# Antibody substitutions against a streptococcal replication initiation protein

The target was the N-terminal domain-containing rolling circle replication initiation protein from Streptococcus.

Target sequence: MDNSVMLDYLAVTIKCLAPDDVIEKILILPKDKFVLNEWGINKYQRHYAFSEIKVNFNKDWESKMGVFIELRGQGCRQYEEYMKSNVNNWVTLMKRISECHSNFTRLDIANDIFDDSLSVPLIYSYCKKQKDTMRGAVERLEKLINNKN

Starting antibody Fv, with VH and VL each numbered sequentially: VH: EVQLQESGPSLVKPSQTLSLTCSVTGDLITNELISWIRKFPGNKLEYMGYINPQGRTSYHPSLKSRISITRDTSKNQYYLQLNSVTTEDTATYYCASWLETVWGAGTTVTVSS VL: DIVLTQSPATLSVTPGDSVSLSCRASQSVNAILHWYQQKSHESPRLLIKYADRLASGIPSRFSGSGSGTDFTLSINSVETEDFGMYFCQQERITPYTFGGGTKLEIK

The two are predicted to dock like this:
């Protein structure tokens, strides 16, 4: 298994890509598995859903709100199953997100961090750029890094 | 580290079909988003199109009637086919990985009778 | 199609100078604009992604700024290995397009 870190929650807004591109280029998921619903969360108008994976957006996604990805617990488990096939893992996902204009809203790392001591520092480095919007997650990642020495 | 390498003929006659292969090696990646880009004499770059990880393509509108981008994921190879070429298709052709943000070395194709 | 206009076409400088290269889009590309360097006989190399994100392995003397239609690539204290062609590329709306390039050359 190339991915030794697990997440319990990921919520992030992507401001630089259309919803279809977020699915195919950021999440690296098959767009045709997603079903369009005319409702979303956090006052978005609509979302694409693939079981537990939600991508929320407005018709004018280029506006201030962007494209909102929410992976709750079961969504994270679902995404981890799809990641296993290639160079896609939580670290590379965080790298792809960090390379565009984005805002993390929530990031919960599972307590099951195993022998891969490099994954947590790398995720921390990608999240640190958004310290003001992700202060709690950055602080938790710092604690995990410090406890491992 | 991922490496991309284009291969194919360096000379193609007008009206024929140009066929190029992009081979991906190194840290193994299947289902890449691969782009094809060409550079004309005079340093003009043109984005020709891509194939995404699910096999869907997007093509430049001016090429749509004669371009085909395909792949063989078991071989980690991606293919460009451009039909009915003219001397205006003379260029250096590159493949590029969106995920790794790397380009191949390029292959120069001359279209000449 | 979105046209990217780069200026100047050629920029002659002495190593150690600081320079700025301009890319102007015919319509907004938000921040979905990338900068590439291409030296003679080499493939393009990504410098800046999404207007201002320095790519992995790129020296910190490179930086990018801008959004919407006006973008700038800055090189603080040009080094001899920096001479070559620079291209901007937009990835907001297909067909994706490149600018015509700026040649950075030794004075």
């Amino acid at each position: 298994m190339d991915n030794s870190v697990m997440l319990d929650y990921l919520a992030v807004t992507i401001k630089c890509l259309a919803p279809d591109d977020v699915i195919e280029k950021i999440l690296i998921l098959p767009k045709d598995k997603f079903v369009l619903n005319e409702w979303g969360i956090n006052k978005y108008q609509r979302h694409y859903a693939f079981s537990e994976i939600k991508v929320n957006f407005n018709k004018d996604w280029e506006s201030k709100m962007g494209v909102f990805i929410e992976l709750r617990g079961q969504g994270c488990r679902q995404y981890e199953e799809y990641m296993k096939s290639n160079v896609n893992n939580w670290v590379t996902l965080m790298k792809r997100i960090s390379e565009c204009h984005s805002n993390f809203t929530r990031l919960d790392i599972a307590n099951d961090i195993f022998d891969d001591s490099l994954s947590v520092p790398l995720i921390y480095s990608y999240c640190k750029k958004q310290k003001d919007t992700m202060r709690g997650a950055v602080e938790r990642l710092e604690k995990l890094i410090n406890n491992k020495n | 580290e991922v490496q991309l390498q284009e291969s194919g003929p360096s000379l193609v006659k007008p009206s024929q079909t140009l066929s190029l292969t992009c081979s991906v090696t190194g840290d193994l990646i299947t289902n890449e988003l691969i782009s094809w880009i060409r550079k004309f004499p005079g340093n003009k770059l043109e984005y020709m199109g891509y194939i995404n990880p699910q096999g869907r393509t997007s093509y430049h509108p001016s090429l749509k009637s004669r371009i085909s981008i395909t792949r063989d994921t078991s071989k980690n190879q991606y293919y460009l086919q451009l039909n009915s070429v003219t001397t205006e298709d003379t260029a250096t052709y590159y493949c590029a990985s969106w995920l790794e943000t790397v380009w191949g070395a390029g292959t120069t194709v001359t279209v000449s009778s | 199609d979105i046209v990217l206009t780069q200026s100047p076409a050629t920029l002659s400088v002495t190593p150690g100078d600081s320079v700025s290269l301009s890319c102007r889009a015919s319509q907004s590309v938000n921040a979905i604009l990338h900068w590439y360097q291409q030296k003679s006989h080499e493939s393009p190399r990504l410098l800046i992604k999404y207007a201002d994100r320095l790519a992995s392995g790129i020296p910190s003397r490179f930086s990018g700024s801008g959004s919407g239609t006006d973008f700038t690539l800055s090189i603080n204290s040009v080094e001899t290995e920096d001479f070559g062609m620079y291209f901007c590329q937009q990835e907001r709306i297909t067909p994706y397009t490149f600018g015509g390039g700026t040649k950075l050359e030794i004075k």

All structures and binding effects described here were predicted by computation, and none was measured in the laboratory.

## Mutant 1

The VH L33F + VH N52D + VL E91G + VL R92K mutant was predicted to associate with the target less readily than the parent, here the starting design. In the parent, VH L33 lay against target K25, and VH N52 grazed target E24. In CDR-L3, VL E91 and R92 formed salt bridges with target K25 and E62, respectively.

The mutant could not be placed reliably on the target, so its contacts were unknown. Glycine removed a charge partner for K25 and aspartate put a negative charge near E24, either of which could have been costly. The parent was kept.

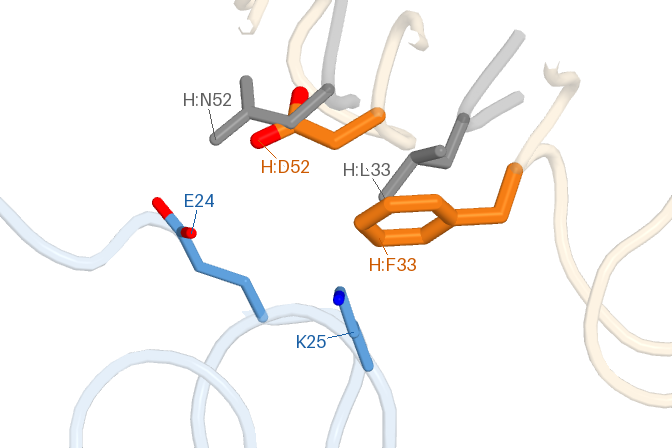
VH L33F and VH N52D near target E24 and K25, with old side chains in gray, new ones in orange and target residues in blue. The close-ups each come from a single predicted structure, whose polar contacts are dashed; only those that persist from model to model count as bonds in the text.

## Mutant 2

The VH N52Y + VH R56G change, both in CDR-H2, was predicted to hurt binding. VH R56 had formed salt bridges with target E24 and D32, which glycine could not supply, while tyrosine added bulk where VH N52 had only brushed E24. No dependable bound structure emerged, so the lost charge pairing was just a plausible cause.

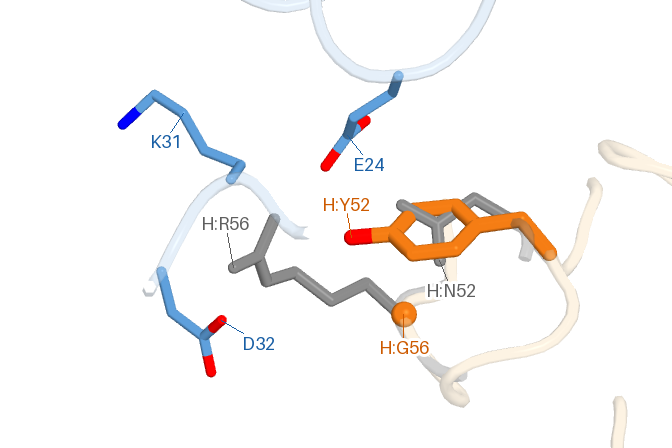
VH N52Y and VH R56G overlaid on the parent's pose, with target E24, K31 and D32.

## Mutant 3

Relative to the parent, VH R56K + VL K49Y made the modelled interaction weaker. Lysine kept the charge at VH 56 but lacked arginine's broad, hydrogen-bonding tip. Tyrosine removed the charge that framework residue VL K49 had paired with target E99. Both substitutions thus altered salt-bridging residues, but the mutant's position was too uncertain to show which mattered.

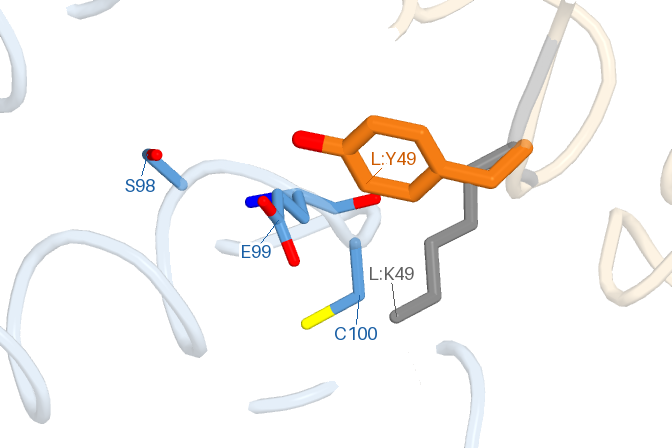
VL K49Y overlaid on the parent's pose, with target S98, E99 and C100.

## Mutant 4

In silico, VH T30I + VL I32R lowered affinity for the target. VH T30, in CDR-H1, had made only marginal contact with target N86, whereas VL I32, in CDR-L1, had rested on target loop residue C16. A long, charged arginine may have suited that nonpolar contact poorly, although the model offered no trustworthy complex to check.

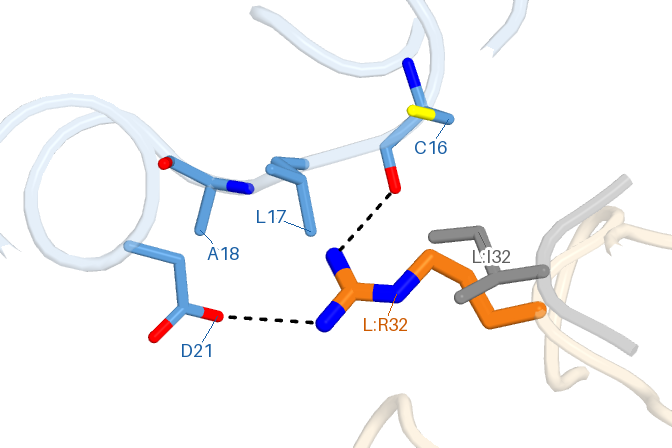
VL I32R with target C16, L17, A18 and D21.

## Mutant 5

Given VH I29V + VH N52D + VL I32R + VL R53V, the antibody was expected to bind worse. VH I29 had only skimmed target V87. Replacing VL R53 in CDR-L2 removed a positive charge close to target K129, which in principle relieved repulsion. However, the mutant also repeated the aspartate near target E24 and the arginine near target C16, and its binding mode was unresolved.

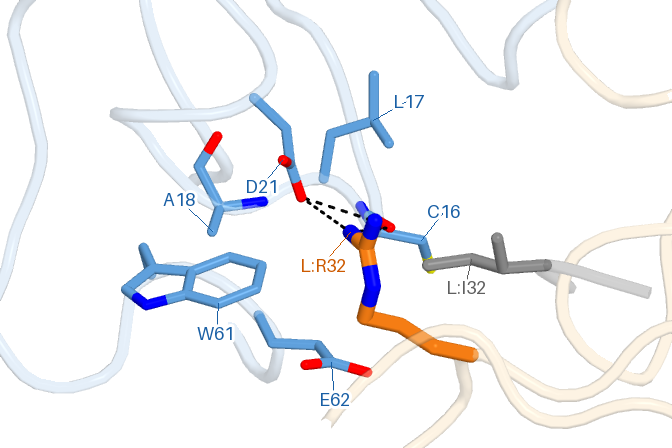
VL I32R with target C16, L17, A18, D21, W61 and E62.

## Mutant 6

For VL N30G + VL I32R, the predicted binding verdict was unfavorable. VL N30 had lightly touched target E62, so glycine gave up little direct contact, though it could have loosened CDR-L1. Again the antibody found no convincing position. VL I32R had now lost ground with three different sets of partners, which suggested that arginine fitted badly beside target C16, although it was never tested alone.

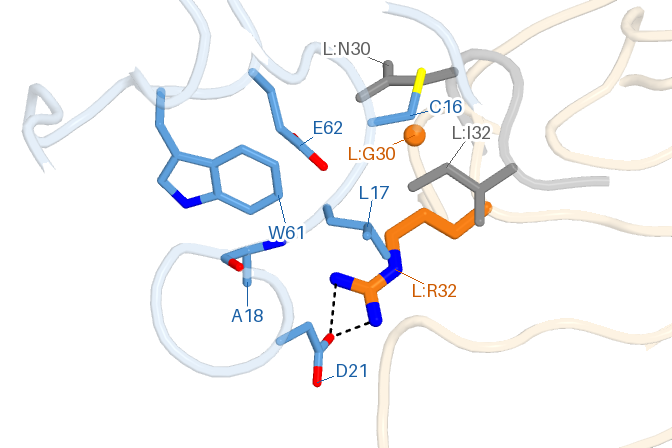
VL I32R and VL N30G with target C16, L17, A18, D21, W61 and E62.

## Mutant 7

The VH L33F + VL A31Q mutant was predicted to associate more readily than the parent. In CDR-H1, the larger phenylalanine kept leucine's contact with target K25 and also reached E24, plausibly by covering the aliphatic stems of these helix residues. In CDR-L1, glutamine settled against target H101, which alanine had scarcely reached.

Both substitutions extended a contact without changing charge, and their contributions could not be separated. VH L33F had also been in mutant 1, where its companions may have masked any benefit. This mutant became the parent.

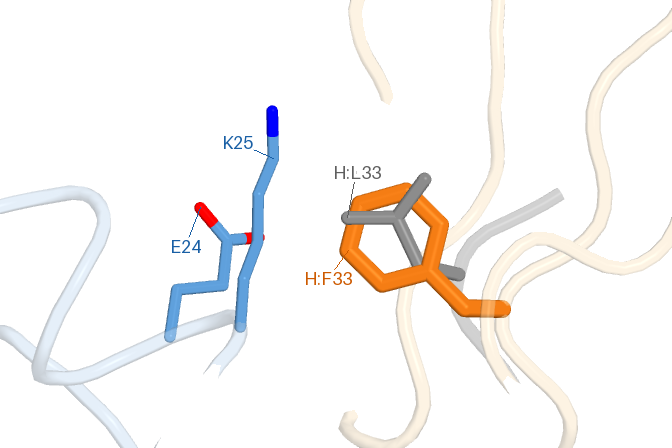
VH L33F with target E24 and K25.

## Mutant 8

The VH Y50S + VL Y96F change was predicted to hurt binding severely. VL Y96, in CDR-L3, had hydrogen-bonded to target K25 in the starting design and still did so in the parent, and phenylalanine lacked the necessary hydroxyl. VH Y50 had only grazed target E24, but its ring may have supported neighboring side chains in a way serine could not. Without a reliable complex, both explanations remained inferences.

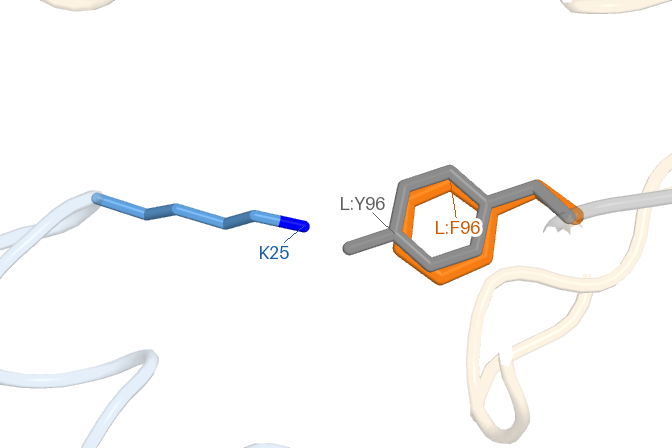
VL Y96F with target K25.

## Mutant 9

Relative to the parent, VH Y50R + VH N52D + VH L99R + VL Y50K made the computed interaction far weaker. VL Y50, in CDR-L2, had nestled against target C16, E99 and C100 and made a backbone hydrogen bond with H101. A flexible lysine was probably a poor replacement for that ring.

The VH substitutions put charges at lightly contacting positions: 50 and 52 near target E24, and 99 near target I28 and R96, where arginine risked repulsion. The mutant's placement was uncertain, and no single cause could be assigned.

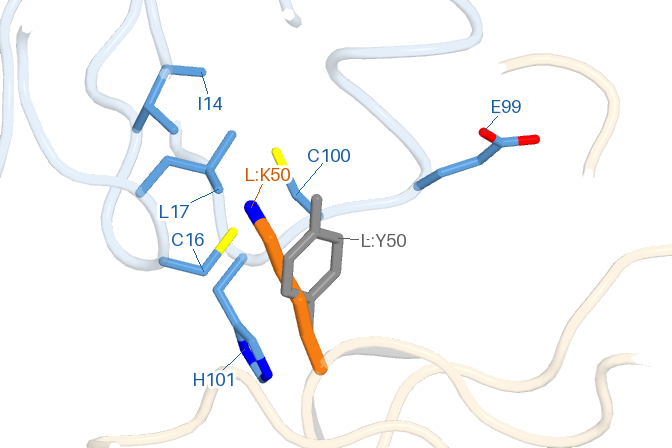
VL Y50K overlaid on the parent's pose, with target I14, C16, L17, E99, C100 and H101.

## Mutant 10

In silico, VH Y50M + VL Y96F sharply lowered affinity, again leaving no credible bound structure. Methionine preserved more bulk near target E24 than serine had, yet did not rescue the design. Either the VL Y96 hydroxyl mattered for holding target K25, or VH 50 needed its tyrosine, or both.

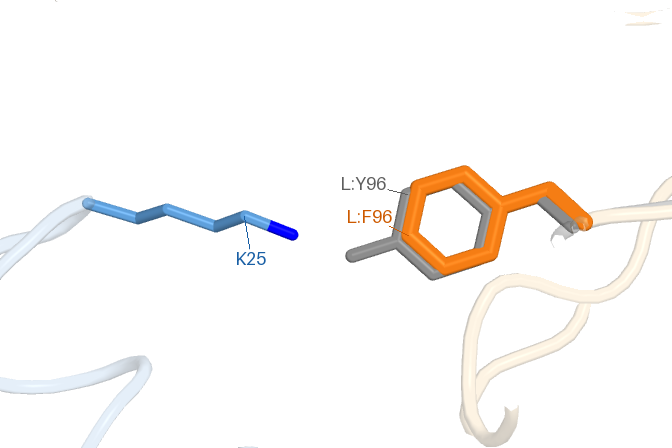
VL Y96F overlaid on the parent's pose, with target K25.

## Mutant 11

Given VH L28S + VH T30N, the antibody was expected to bind better. Both positions lay in CDR-H1, at the edge of the interface. VH L28 had brushed target N86, whereas serine made no persistent contact. VH T30 had skimmed target S85, N86 and V87, and asparagine retained only a faint touch on V87.

The contacts did not explain the gain, though polar side chains may have suited this exposed rim. Both substitutions were carried forward.

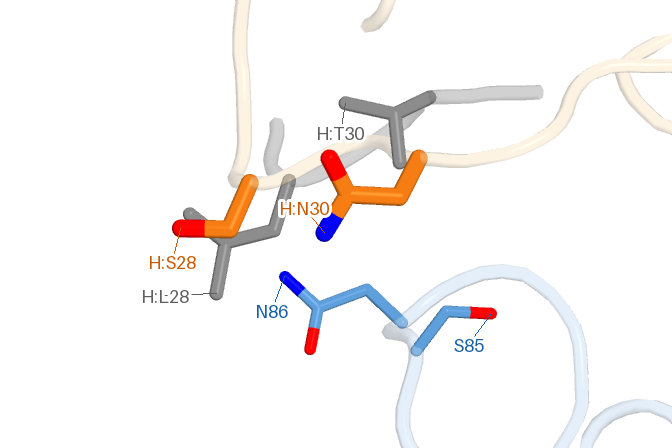
VH T30N and VH L28S with target S85 and N86.

## Mutant 12

For VH E32Q + VH Q54L + VL I32A + VL Y50F, the predicted verdict was strongly favorable. VH Q54, in CDR-H2, had hydrogen-bonded to the backbone of target I28 and lain against L29 and P30. Leucine gave up that bond but spread across target I28, L29, P30, Y82 and N86, a largely hydrophobic patch that plausibly preferred a nonpolar partner.

VL F50 kept the tyrosine's contacts, including the backbone bond with target H101, and added L17. VL A32 drew back to a slight touch on target C16, and VH Q32 lost glutamate's marginal contact with target V87.

Elsewhere, VH N52 and VL N30 gained hydrogen bonds to the backbones of target E24 and K15, respectively, and VH R56 met target K31, while VL R92 lost its salt bridge with target E62. No substitution could take sole credit, and all four entered the new parent.

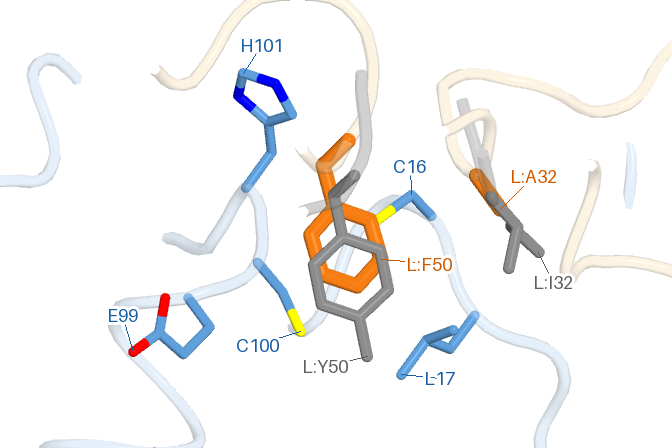
VL Y50F and VL I32A with target C16, L17, E99, C100 and H101.

## Mutant 13

The VL R92V + VL Y96Q mutant was predicted to associate less readily than the parent. Valine still touched target W61 but lacked arginine's hydrogen bond to its backbone. VL Y96 had hydrogen-bonded to target D21 and K25 while lying against K25, whereas the shorter glutamine hardly reached that lysine.

VL N30 picked up contacts with target E62, but VH N52 lost its bond to the target E24 backbone and VH L54 left target N86. The lost polar contacts probably outweighed the gains, and the parent stayed.

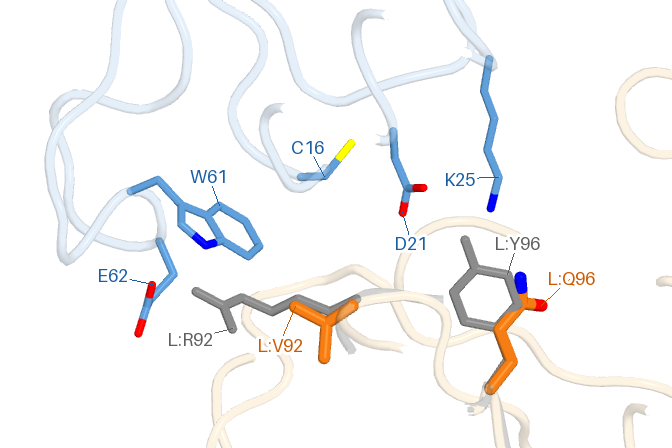
VL R92V and VL Y96Q with target C16, D21, K25, W61 and E62.

## Mutant 14

The VH N52D + VL E91Q change was predicted to hurt binding greatly, despite preserving side-chain size. VH N52 had hydrogen-bonded to target E24, including its backbone, and VL E91 had touched target L17 and formed a salt bridge with K25. Neither replacement held a steady contact.

Aspartate lacked the amide donor and probably repelled E24, while glutamine lacked the charge to pair with K25. VL Y96 also lost its bond to target D21. New contacts elsewhere, including a restored salt bridge between VL R92 and target E62, did not compensate.

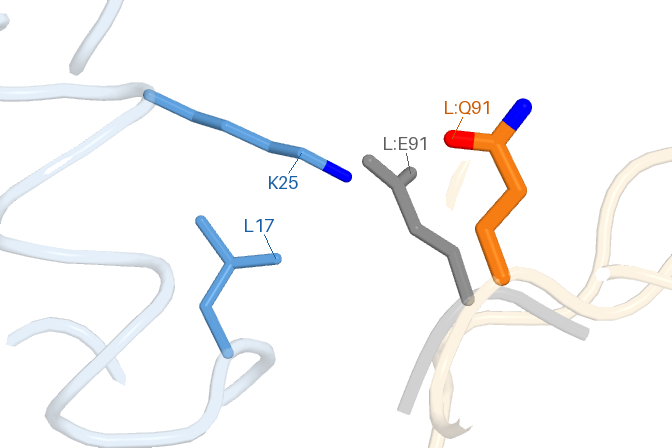
VL E91Q with target L17 and K25.

## Mutant 15

Relative to the parent, VH N52Q + VH R56L + VL A32P + VL F50Y made the modelled interaction much weaker. The longer glutamine lost the hydrogen bonding of VH N52 to target E24. Leucine lost both the salt bridge from VH R56 to E24 and the contact with target K31, and nearby VH L54 slipped off target I28 and N86.

VL Y50 made the same contacts as phenylalanine. VL P32 only grazed target C16 and L17, although VL N30 lost its bond to the target K15 backbone. The weakened hold of CDR-H2 seemed the likeliest cause.

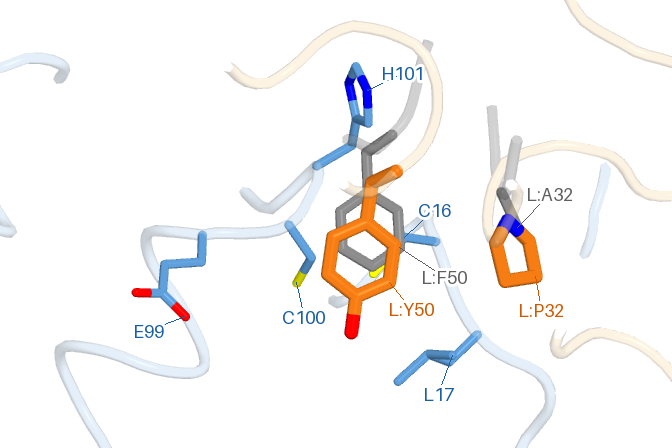
VL F50Y and VL A32P with target C16, L17, E99, C100 and H101.

## Mutant 16

In silico, VH Y50R + VH R56T + VL S28K + VL R92H lowered affinity. VH R50 formed a salt bridge with target E24 in place of tyrosine's contact with K25, while VH T56 gave up arginine's bridge to E24 and its contact with K31. Moving the positive charge apparently did not reproduce the original arrangement.

VL H92 lay against target W61 and E62 without arginine's bond to the W61 backbone. VL K28 made no lasting contact where serine had brushed E62, and VL N30 switched its hydrogen bond from the backbone of target K15 to that of E62. The parent was retained.

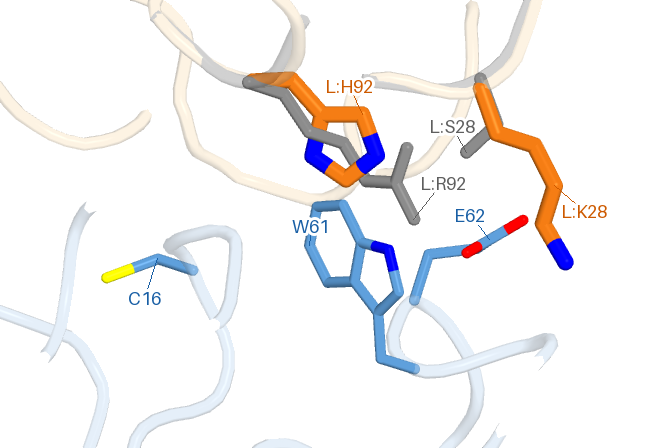
VL R92H and VL S28K with target C16, W61 and E62.

## The final design and the target's preferences

Mutant 12 was the best overall, with a confidently modelled interface and far better predicted binding than the start. It carried VH L28S + T30N + E32Q + L33F + Q54L and VL A31Q + I32A + Y50F.

Final sequence: VH: EVQLQESGPSLVKPSQTLSLTCSVTGDSINNQFISWIRKFPGNKLEYMGYINPLGRTSYHPSLKSRISITRDTSKNQYYLQLNSVTTEDTATYYCASWLETVWGAGTTVTVSS VL: DIVLTQSPATLSVTPGDSVSLSCRASQSVNQALHWYQQKSHESPRLLIKFADRLASGIPSRFSGSGSGTDFTLSINSVETEDFGMYFCQQERITPYTFGGGTKLEIK

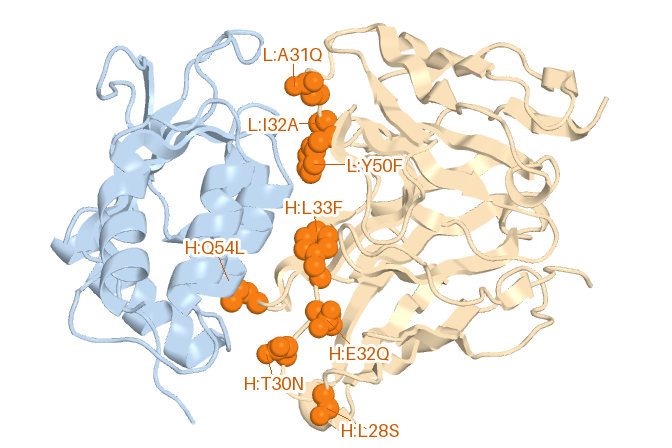
The whole final complex, with the target in pale blue, the antibody in pale orange and side chains that differ from the start as orange spheres.

Because substitutions always came in groups, the preferences at single positions were inferred. The predictions favored a precise polar fit around target E24 and K25. E24 took an amide at VH 52 and an arginine at VH 56. K25 took a carboxylate at VL 91 and a tyrosine hydroxyl at VL 96, with the rings of VH F33, Y50 and W98 alongside.

Beyond that helix, the predictions favored leucine at VH 54 against target I28 to P30, and an aromatic ring at VL 50 against target C16, L17, E99 and C100. VL K49 paired with target E99, VL Q31, D52 and R53 hydrogen-bonded to target H101, and VL R92 held the target W61 backbone. Alanine sufficed at VL 32, and polar residues suited the CDR-H1 rim.

The predictions argued against aspartate at VH 52, arginine at VL 32, and replacing VH Y50, VH R56, VL E91, VL R92 or VL Y96, since every mutant containing one of those substitutions fell behind its parent.